The starting design is a 76-residue minibinder that lays its fourth strand along a strand of its target, a bacterial enoyl-(acyl carrier protein) reductase, and rests a helix on either side of this pairing.

Target sequence: MFYLTKAALPYLNRGSSIINTTSRVAYEGDKDVIDYSATKGAIVSFTRSMALSLADKWIRVNAVAPGPSWTPLNVSTYSKEHVATLGTNSPIGRAAQTFEIAPAYVYLAADESMYVTGQVVHVNGGLIRYS

Starting binder sequence: PRRFVYIDADGGAYVRDGDDVLYELEPDPEFARAIYERLRDRVSRDSPVLVFPAQASPAAERRAAALLRRILERLR

Computed backbone of the complex, before any changes:
């Protein structure tokens, strides 16, 4: 995350929008993916710090925190048993499709969200209720 | 948007300069395209949009950052 943002900084201008991707595990924790969850937590802090640093330049920095979703990474990473149950413990009862996650990125990029910076939009089927 | 840049941790990229697709690299162009198509008229033309969906490793990020620098230089 840091290297990508550093590479982009010379090319950003007024009205730019940067959208990072964190995860529900940054907020819930998950004993089976401690390193992954720590990395995702760092993205939350990084998003907030960069938003503060770039606000006077009219550059917004936000993140999306997906819950369980069907992505090529999930299919290639998880066991067949894990894939079979992905998202079934969420209140919605299933994993999200990519088209259900994409609107959060659209909102954060769009001019309609010009007052939103340093924030995380959670898209998780009801798994996280307090942040 | 004139600059829509989507670069993921696996080296995939989807880069548009307005209506021109400059890069479309695996593995996840469908997600990037879904974002772009729904966004096209909701952002000022001169407001770059950068999406960084995930990081796999420091080495993968360094490669993606090198690609991003080349892409952004071409868009100047």
């Amino acid at each position: 995350m840091f290297y990508l943002t550093k590479a982009a900084l010379p090319y950003l201008n007024r009205g730019s929008s940067i959208i990072n991707t964190t995860s529900r595990v940054a907020y819930e924790g998950d004993k089976d993916v401690i390193d992954y969850s720590a990395t995702k937590g760092a993205i939350v802090s990084f998003t907030r710090s960069m938003a503060l640093s770039l606000a006077d330049k009219w550059i917004r920095v936000n993140a999306v925190a997906p819950g369980p979703s069907w992505t090529p990474l999930n299919v290639s990473t998880y066991s067949k048993e894990h894939v079979a149950t992905l998202g079934t413990n969420s209140p919605i009862g299933r994993a999200a499709q990519t088209f259900e996650i994409a609107p959060a990125y659209v909102y954060l990029a769009a001019d309609e969200s010009m007052y939103v910076t340093g924030q995380v939009v959670h898209v998780n089927g009801g798994l996280i209720r307090y942040s | 948007p004139r600059r829509f840049v989507y670069i993921d941790a696996d080296g995939g990229a989807y880069v548009r300069d307005g209506d021109d697709v400059l890069y479309e690299l695996e593995p996840d162009p469908e997600f990037a395209r879904a974002i772009y198509e729904r966004l096209r008229d909701r952002v000022s033309r001169d407001s770059p949009v950068l999406v960084f969906p995930a990081q796999a490793s420091p080495a993968a990020e360094r490669r993606a950052a090198a690609l991003l620098r080349r892409i952004l230089e071409r868009l100047r």

Binder Pro48, Leu50 and Phe52 form backbone hydrogen bonds with target Ser17, Ile19 and Thr21. The binder's first helix covers the target surface from Thr98 to Ala110, while its second runs along target Met1 to Tyr11. Nothing here is measured: all structures and effects on binding are computed predictions.

Step 1, Asp46Glu/Glu73Asp, is predicted to diminish binding. Binder loop residue 46 loses a backbone-mediated hydrogen bond with target Asn13, and residue 73, in the second helix, loses its hydrogen bond to target Tyr11. Both changes preserve charge, so side-chain length may matter at one or both sites. The starting design is retained.

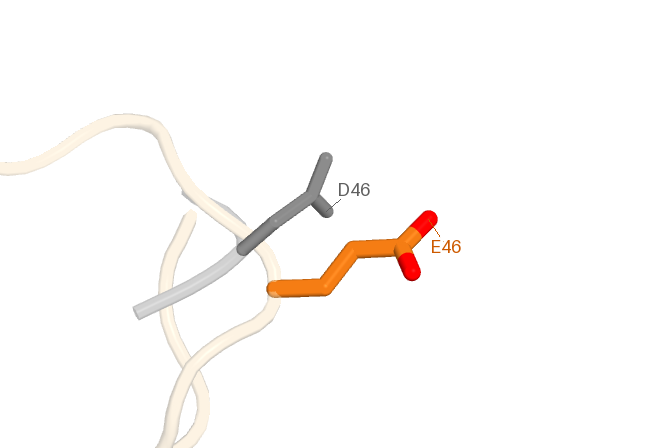
Binder Asp46Glu, with the old side chain gray and the new one orange; target residues are blue in close-ups, but none is near enough to appear here. Only one of the repeated predictions is pictured each time, with dashes for its possible hydrogen bonds; the text counts only contacts that most of the models share.

Step 2 introduces Val49Pro/Pro53Ala, and predicted binding is far weaker. Beforehand, these binder strand residues contact target Ala109 and Thr21, respectively; afterwards, the binder cannot be placed reliably. Proline lacks an amide hydrogen and restricts the backbone, so it plausibly distorts the strand at position 49, although the two changes are not separated.

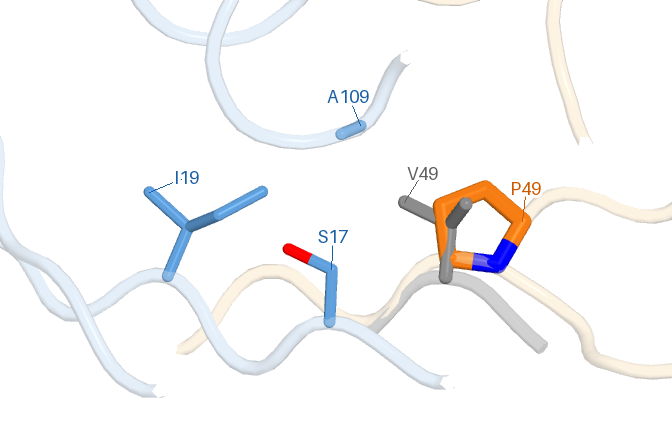
Binder Val49Pro beside target Ser17, Ile19 and Ala109.

In step 3, Arg62Tyr/Glu73Trp is predicted to be tolerated, leaving binding about the same. In the binder's second helix, Tyr62 still lies against target Tyr3 but lacks the arginine's hydrogen bond, and Trp73 only grazes target Tyr11. Neither original hydrogen bond therefore appears essential. The pair is not carried forward.

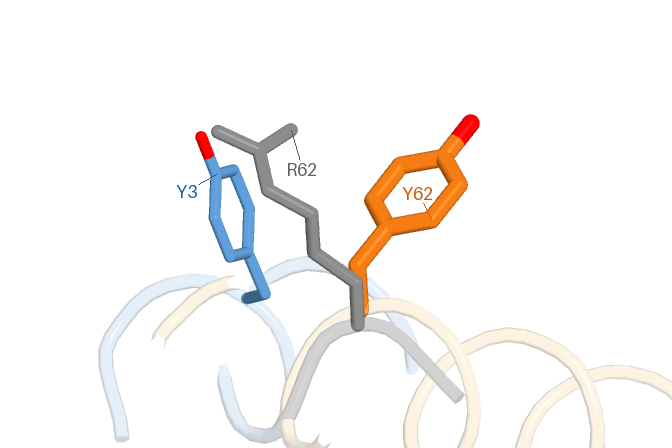
Binder Arg62Tyr beside target Tyr3.

Step 4, Pro48Ser/Leu50Phe, is predicted to boost binding. Both binder positions keep their strand pairing. Where Leu50 rests on target Leu12, the larger Phe50 also reaches target Ala8, Tyr11 and Ile18, apparently filling a hydrophobic space between the target's helix and strand. Binder Ser48 exchanges the proline's packing against target Asn13 and Ser16 for a backbone-mediated hydrogen bond with the latter. Either change could supply the gain, and both enter the best design so far.

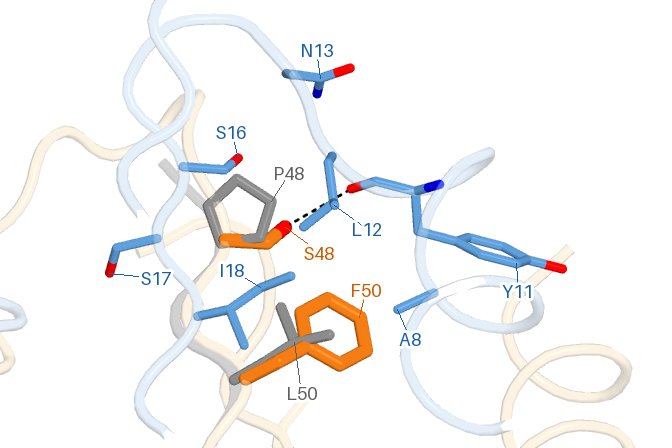
Binder Pro48Ser/Leu50Phe among target Ala8, Tyr11, Leu12, Asn13 and Ser16 to Ile18.

With Asp28Asn/Pro53Ser, step 5 is predicted to bind better. Binder loop residue 28, previously without a stable target contact, now brushes target Pro72, while strand residue 53 touches target Thr21 only lightly before and after. These marginal contacts do not explain the gain. Both changes join those of step 4 in the best design so far.

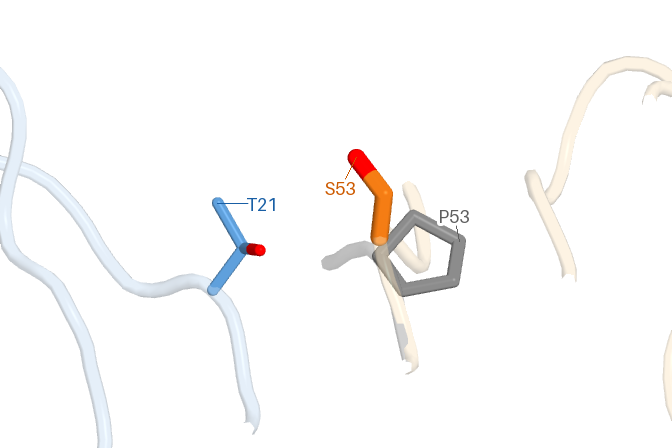
Binder Pro53Ser next to target Thr21.

Step 6, Phe50Glu/Ala64Ile, is predicted to be severely damaging. Before the changes, binder Phe50 sits against target Ala8, Tyr11 and Leu12, and Ala64 in the binder's second helix scarcely reaches target Leu4. The variant has no dependable bound arrangement. Burying a carboxylate in a hydrophobic site is the likelier cause, though crowding by the isoleucine cannot be excluded.

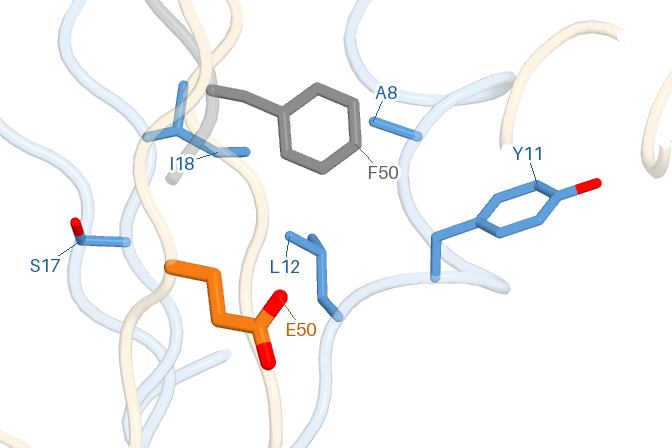
Binder Phe50Glu, overlaid on the earlier design's pose, with target Ala8, Tyr11, Leu12, Ser17 and Ile18.

Step 7 makes Glu24Ser/Arg38Gln, and predicted binding is weaker. Position 24, in the binder's third strand, has no persistent target contact in either form, and position 38, in its first helix, stays against target Val106. Elsewhere, binder Phe52 loses a hydrogen bond to target Thr21, and binder Leu68 leaves target Leu4. The effect may be indirect, since contacts at the changed sites do not account for it.

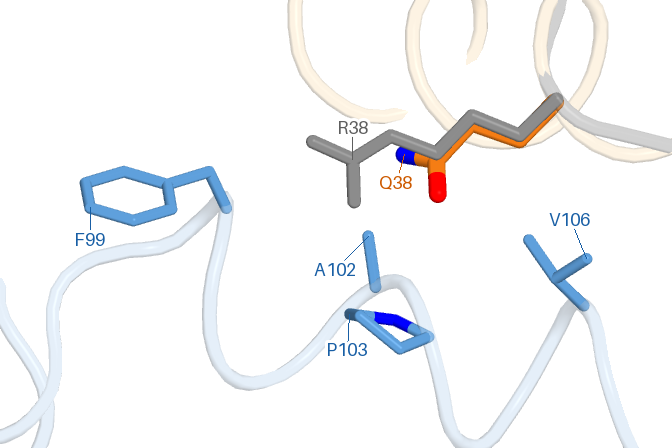
Binder Arg38Gln facing target Phe99, Ala102, Pro103 and Val106.

In step 8, Arg3Lys/Leu68Phe is predicted to diminish binding. Arg3, in the binder's first strand, leans on target Tyr11, a contact that lysine does not maintain. In the second helix, binder Phe68 keeps target Leu4 and Ala7 and adds Ala8, but binder Glu61 loses its packing against that leucine. The lost arginine contact or crowding by the ring may outweigh the added surface.

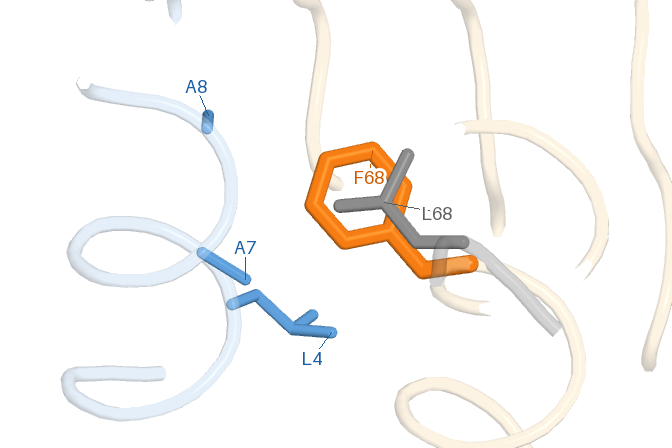
Binder Leu68Phe against target Leu4, Ala7 and Ala8.

Step 9, Arg38Gln/Phe50Val, is predicted to bind worse. Binder Val50 preserves the backbone bonds to target Ser17 and Ile19 but gives up the ring's contacts with target Ala8, Tyr11 and Leu12. Valine suits a strand yet seems too short for this site. Binder Gln38, still on target Val106, is shared with step 7 and may also contribute.

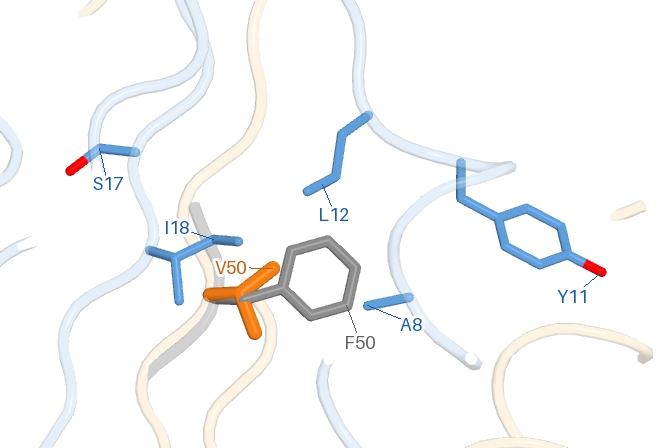
Binder Phe50Val with target Ala8, Tyr11, Leu12, Ser17 and Ile18.

For Arg38Gln/Phe50Leu, in step 10, predicted binding is weaker. Binder Leu50 reaches target Leu12 and Ile18 but not the helical Ala8 and Tyr11. As in step 9, binder Ser48 loses a hydrogen bond to the backbone of target Tyr11. Leucine probably fills the site less completely than phenylalanine, although the accompanying Gln38 prevents a clean assignment.

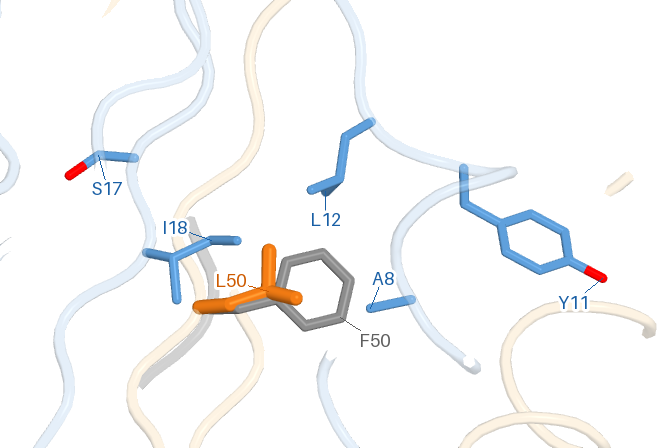
Binder Phe50Leu with target Ala8, Tyr11, Leu12, Ser17 and Ile18.

Step 11, Arg38Gln/Ser48Leu, is predicted to bind far worse. Binder Ser48 hydrogen-bonds with target Tyr11, Ser16 and Ser17, whereas leucine merely skims target Asn13 and Ser16. Binder Phe50 and Leu72 also lose interactions with target Tyr11. Because the other Gln38 variants suffer less, the larger penalty probably reflects a bulky, nonpolar residue disturbing this end of the strand pairing.

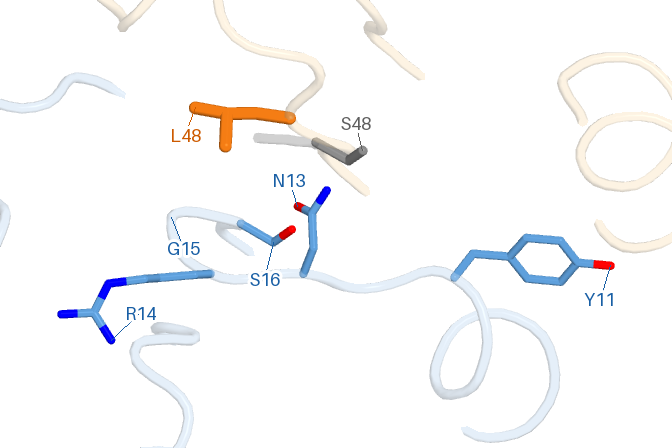
Binder Ser48Leu near target Tyr11 and the loop from Asn13 to Ser16.

In step 12, Ala54Val/Ala56Ser is predicted to be tolerated, with no clear shift in binding. In the loop after the binder's pairing strand, Val54 turns a glancing contact with target Leu4 into packing against Met1 and Leu4. Binder residue 56 moves from target Tyr36 to Thr39. Extra contact here brings no evident benefit, and the step 5 design remains the best design so far.

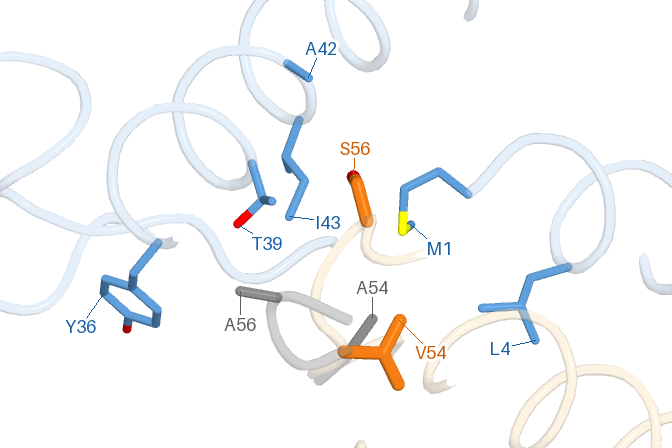
Binder Ala54Val/Ala56Ser with target Met1, Leu4, Tyr36, Thr39, Ala42 and Ile43.

Step 13, Phe52Gln/Ala65Val, is predicted to be damaging. On the binder's pairing strand, Gln52 trades the ring's packing against target Leu4 and Ile18 for contact with target Met1 and hydrogen bonds to target Thr5 and Asn20. Val65, in the binder's second helix, keeps target Tyr3 and adds Leu4. The new polar bonds may not repay the cost of desolvating an amide and removing an aromatic ring.

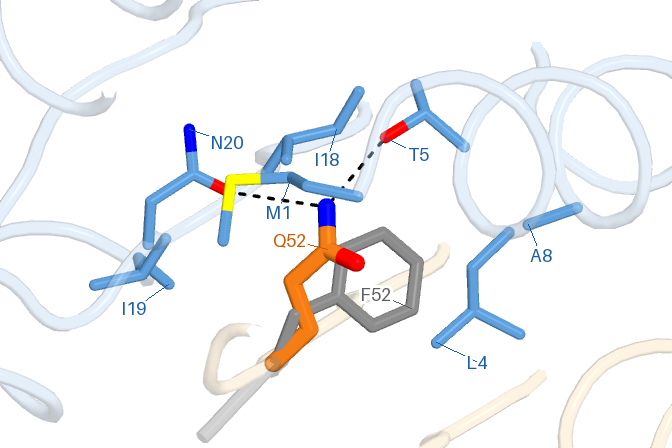
Binder Phe52Gln among target Met1, Leu4, Thr5, Ala8 and Ile18 to Asn20.

Step 14 introduces Phe52Ile/Leu72Ile, and predicted binding is weaker. Binder Ile52 stays paired with target Ile19 and Thr21 but no longer engages target Leu4 or Ile18. Binder Ile72 reproduces the leucine's contacts with target Ala7 and Tyr11. The contacts thus point to position 52, where hydrophobicity without the ring's reach seems insufficient.

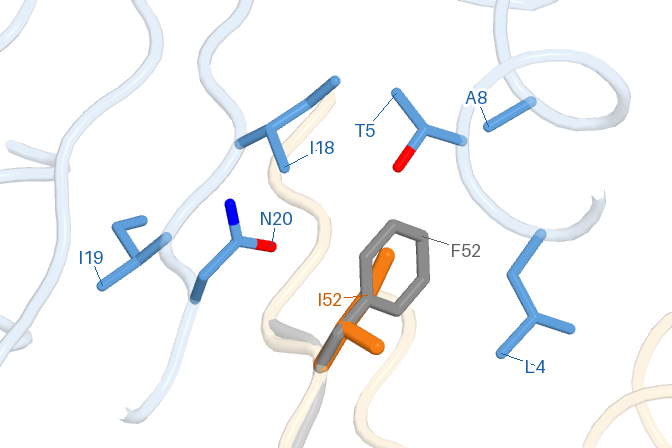
Binder Phe52Ile among target Leu4, Thr5, Ala8 and Ile18 to Asn20.

In step 15, Arg2Gln/Phe52Arg is predicted to diminish binding greatly. Binder residue 2 loses only a faint contact with target Asn13. Binder Arg52 keeps the strand pairing, touches target Leu4 and bonds to the backbone of target Met1, but loses target Ile18. Nearby, binder Phe50 shifts from target Tyr11 and Leu12 toward Leu4. A charge in this largely nonpolar patch plausibly unsettles both aromatic sites.

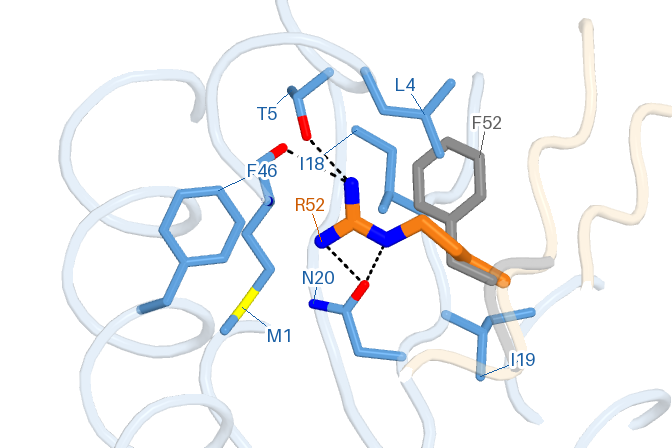
Binder Phe52Arg among target Met1, Leu4, Thr5, Ile18 to Asn20 and Phe46.

Step 16, Ser47Asn/Ser53Pro, is predicted to bind worse. Binder loop residue Asn47 adds hydrogen bonds to target Asp111 and the backbone of target Gly15, while the restored binder Pro53 makes only light contacts. However, binder Ser48 and Phe50 both lose their hold on target Tyr11. The result fits a preference for serine at position 53, as step 5 suggests, but neither step isolates it.

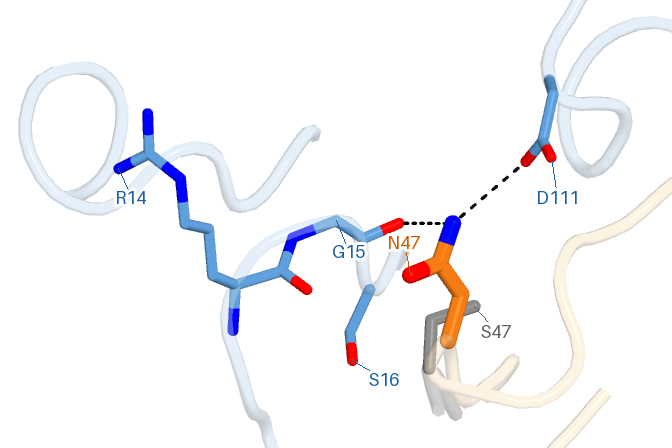
Binder Ser47Asn near target Arg14, Gly15, Ser16 and Asp111.

Step 17, Ser47Asn/Phe50Leu, is predicted to be damaging. Binder Asn47 makes the same added bonds, and binder Leu50 again contacts target Leu12 and Ile18 while missing Ala8 and Tyr11. The hydrogen bonds from binder Ser48 and Leu72 to target Tyr11 also disappear. New bonds in the loop apparently fail to offset a looser fit against the target helix.

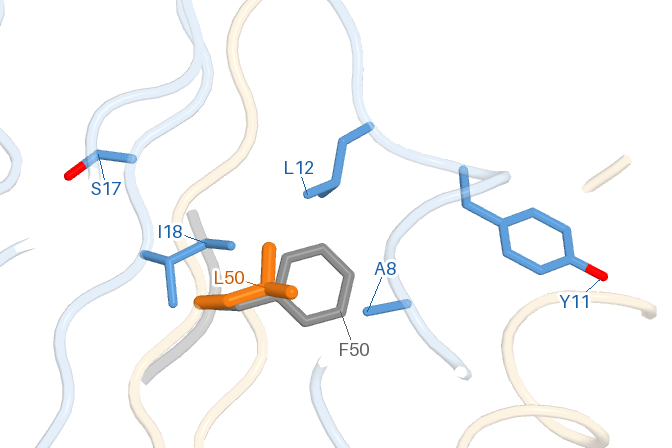
Binder Phe50Leu beside target Ala8, Tyr11, Leu12, Ser17 and Ile18.

With Ser47Pro/Ala54Pro, in step 18, predicted binding is much weaker. Binder Pro47 stays against target Gly15, and binder Pro54 gains packing with target Met1 and Ile43, while binder Glu61 loses a hydrogen bond to the backbone of target Phe2. These differences hardly explain so large a loss. One or both prolines may strain the loops flanking the pairing strand.

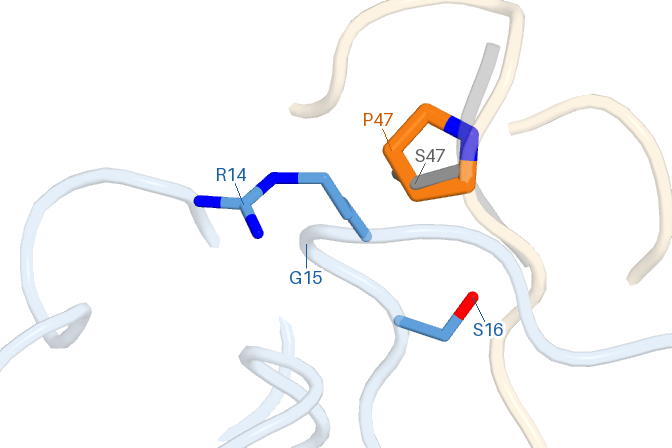
Binder Ser47Pro near target Arg14, Gly15 and Ser16.

The best design overall is that of step 5, carrying Asp28Asn/Pro48Ser/Leu50Phe/Pro53Ser. It is predicted to bind far better than the starting design, and its interface is modelled with confidence.

Final binder sequence: PRRFVYIDADGGAYVRDGDDVLYELEPNPEFARAIYERLRDRVSRDSSVFVFSAQASPAAERRAAALLRRILERLR

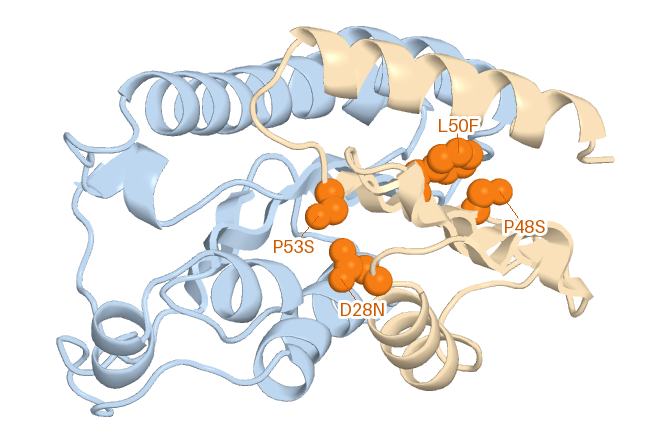
The whole final complex, with the target pale blue, the binder pale orange and side chains that differ from the start as orange spheres.

Against this target, the predictions favor a binder strand, spanning positions 48 to 52, whose backbone pairs with target Ser17, Ile19 and Thr21. Phenylalanine is the preferred side chain among those tried at binder position 50, where it meets target Ala8, Tyr11 and Leu12, and at position 52, where it meets target Leu4 and Ile18. A small hydrogen-bonding serine suits binder position 48. Binder Asn28 and Ser53 are favored as a pair, for reasons the contacts leave open. All changes come in pairs, so single-position preferences remain inferences.

Around this strand, the favored design keeps binder Phe31 and Ile35 on target Ala102 and Tyr105, a salt bridge from binder Arg42 to target Glu112, and binder Glu61 bonded to the backbone of target Met1 and Phe2, though none of these is varied. Arginine at binder positions 3 and 38 and leucine at 68 appear worth retaining, while positions 54, 56, 62 and 73 accept some substitutions without gain. The predictions disfavor smaller aliphatic or polar replacements for the two strand phenylalanines, even when new hydrogen bonds form. They weigh most heavily against variants with a charge at binder position 50 or 52, a bulky leucine at 48, or new prolines in or beside the pairing strand.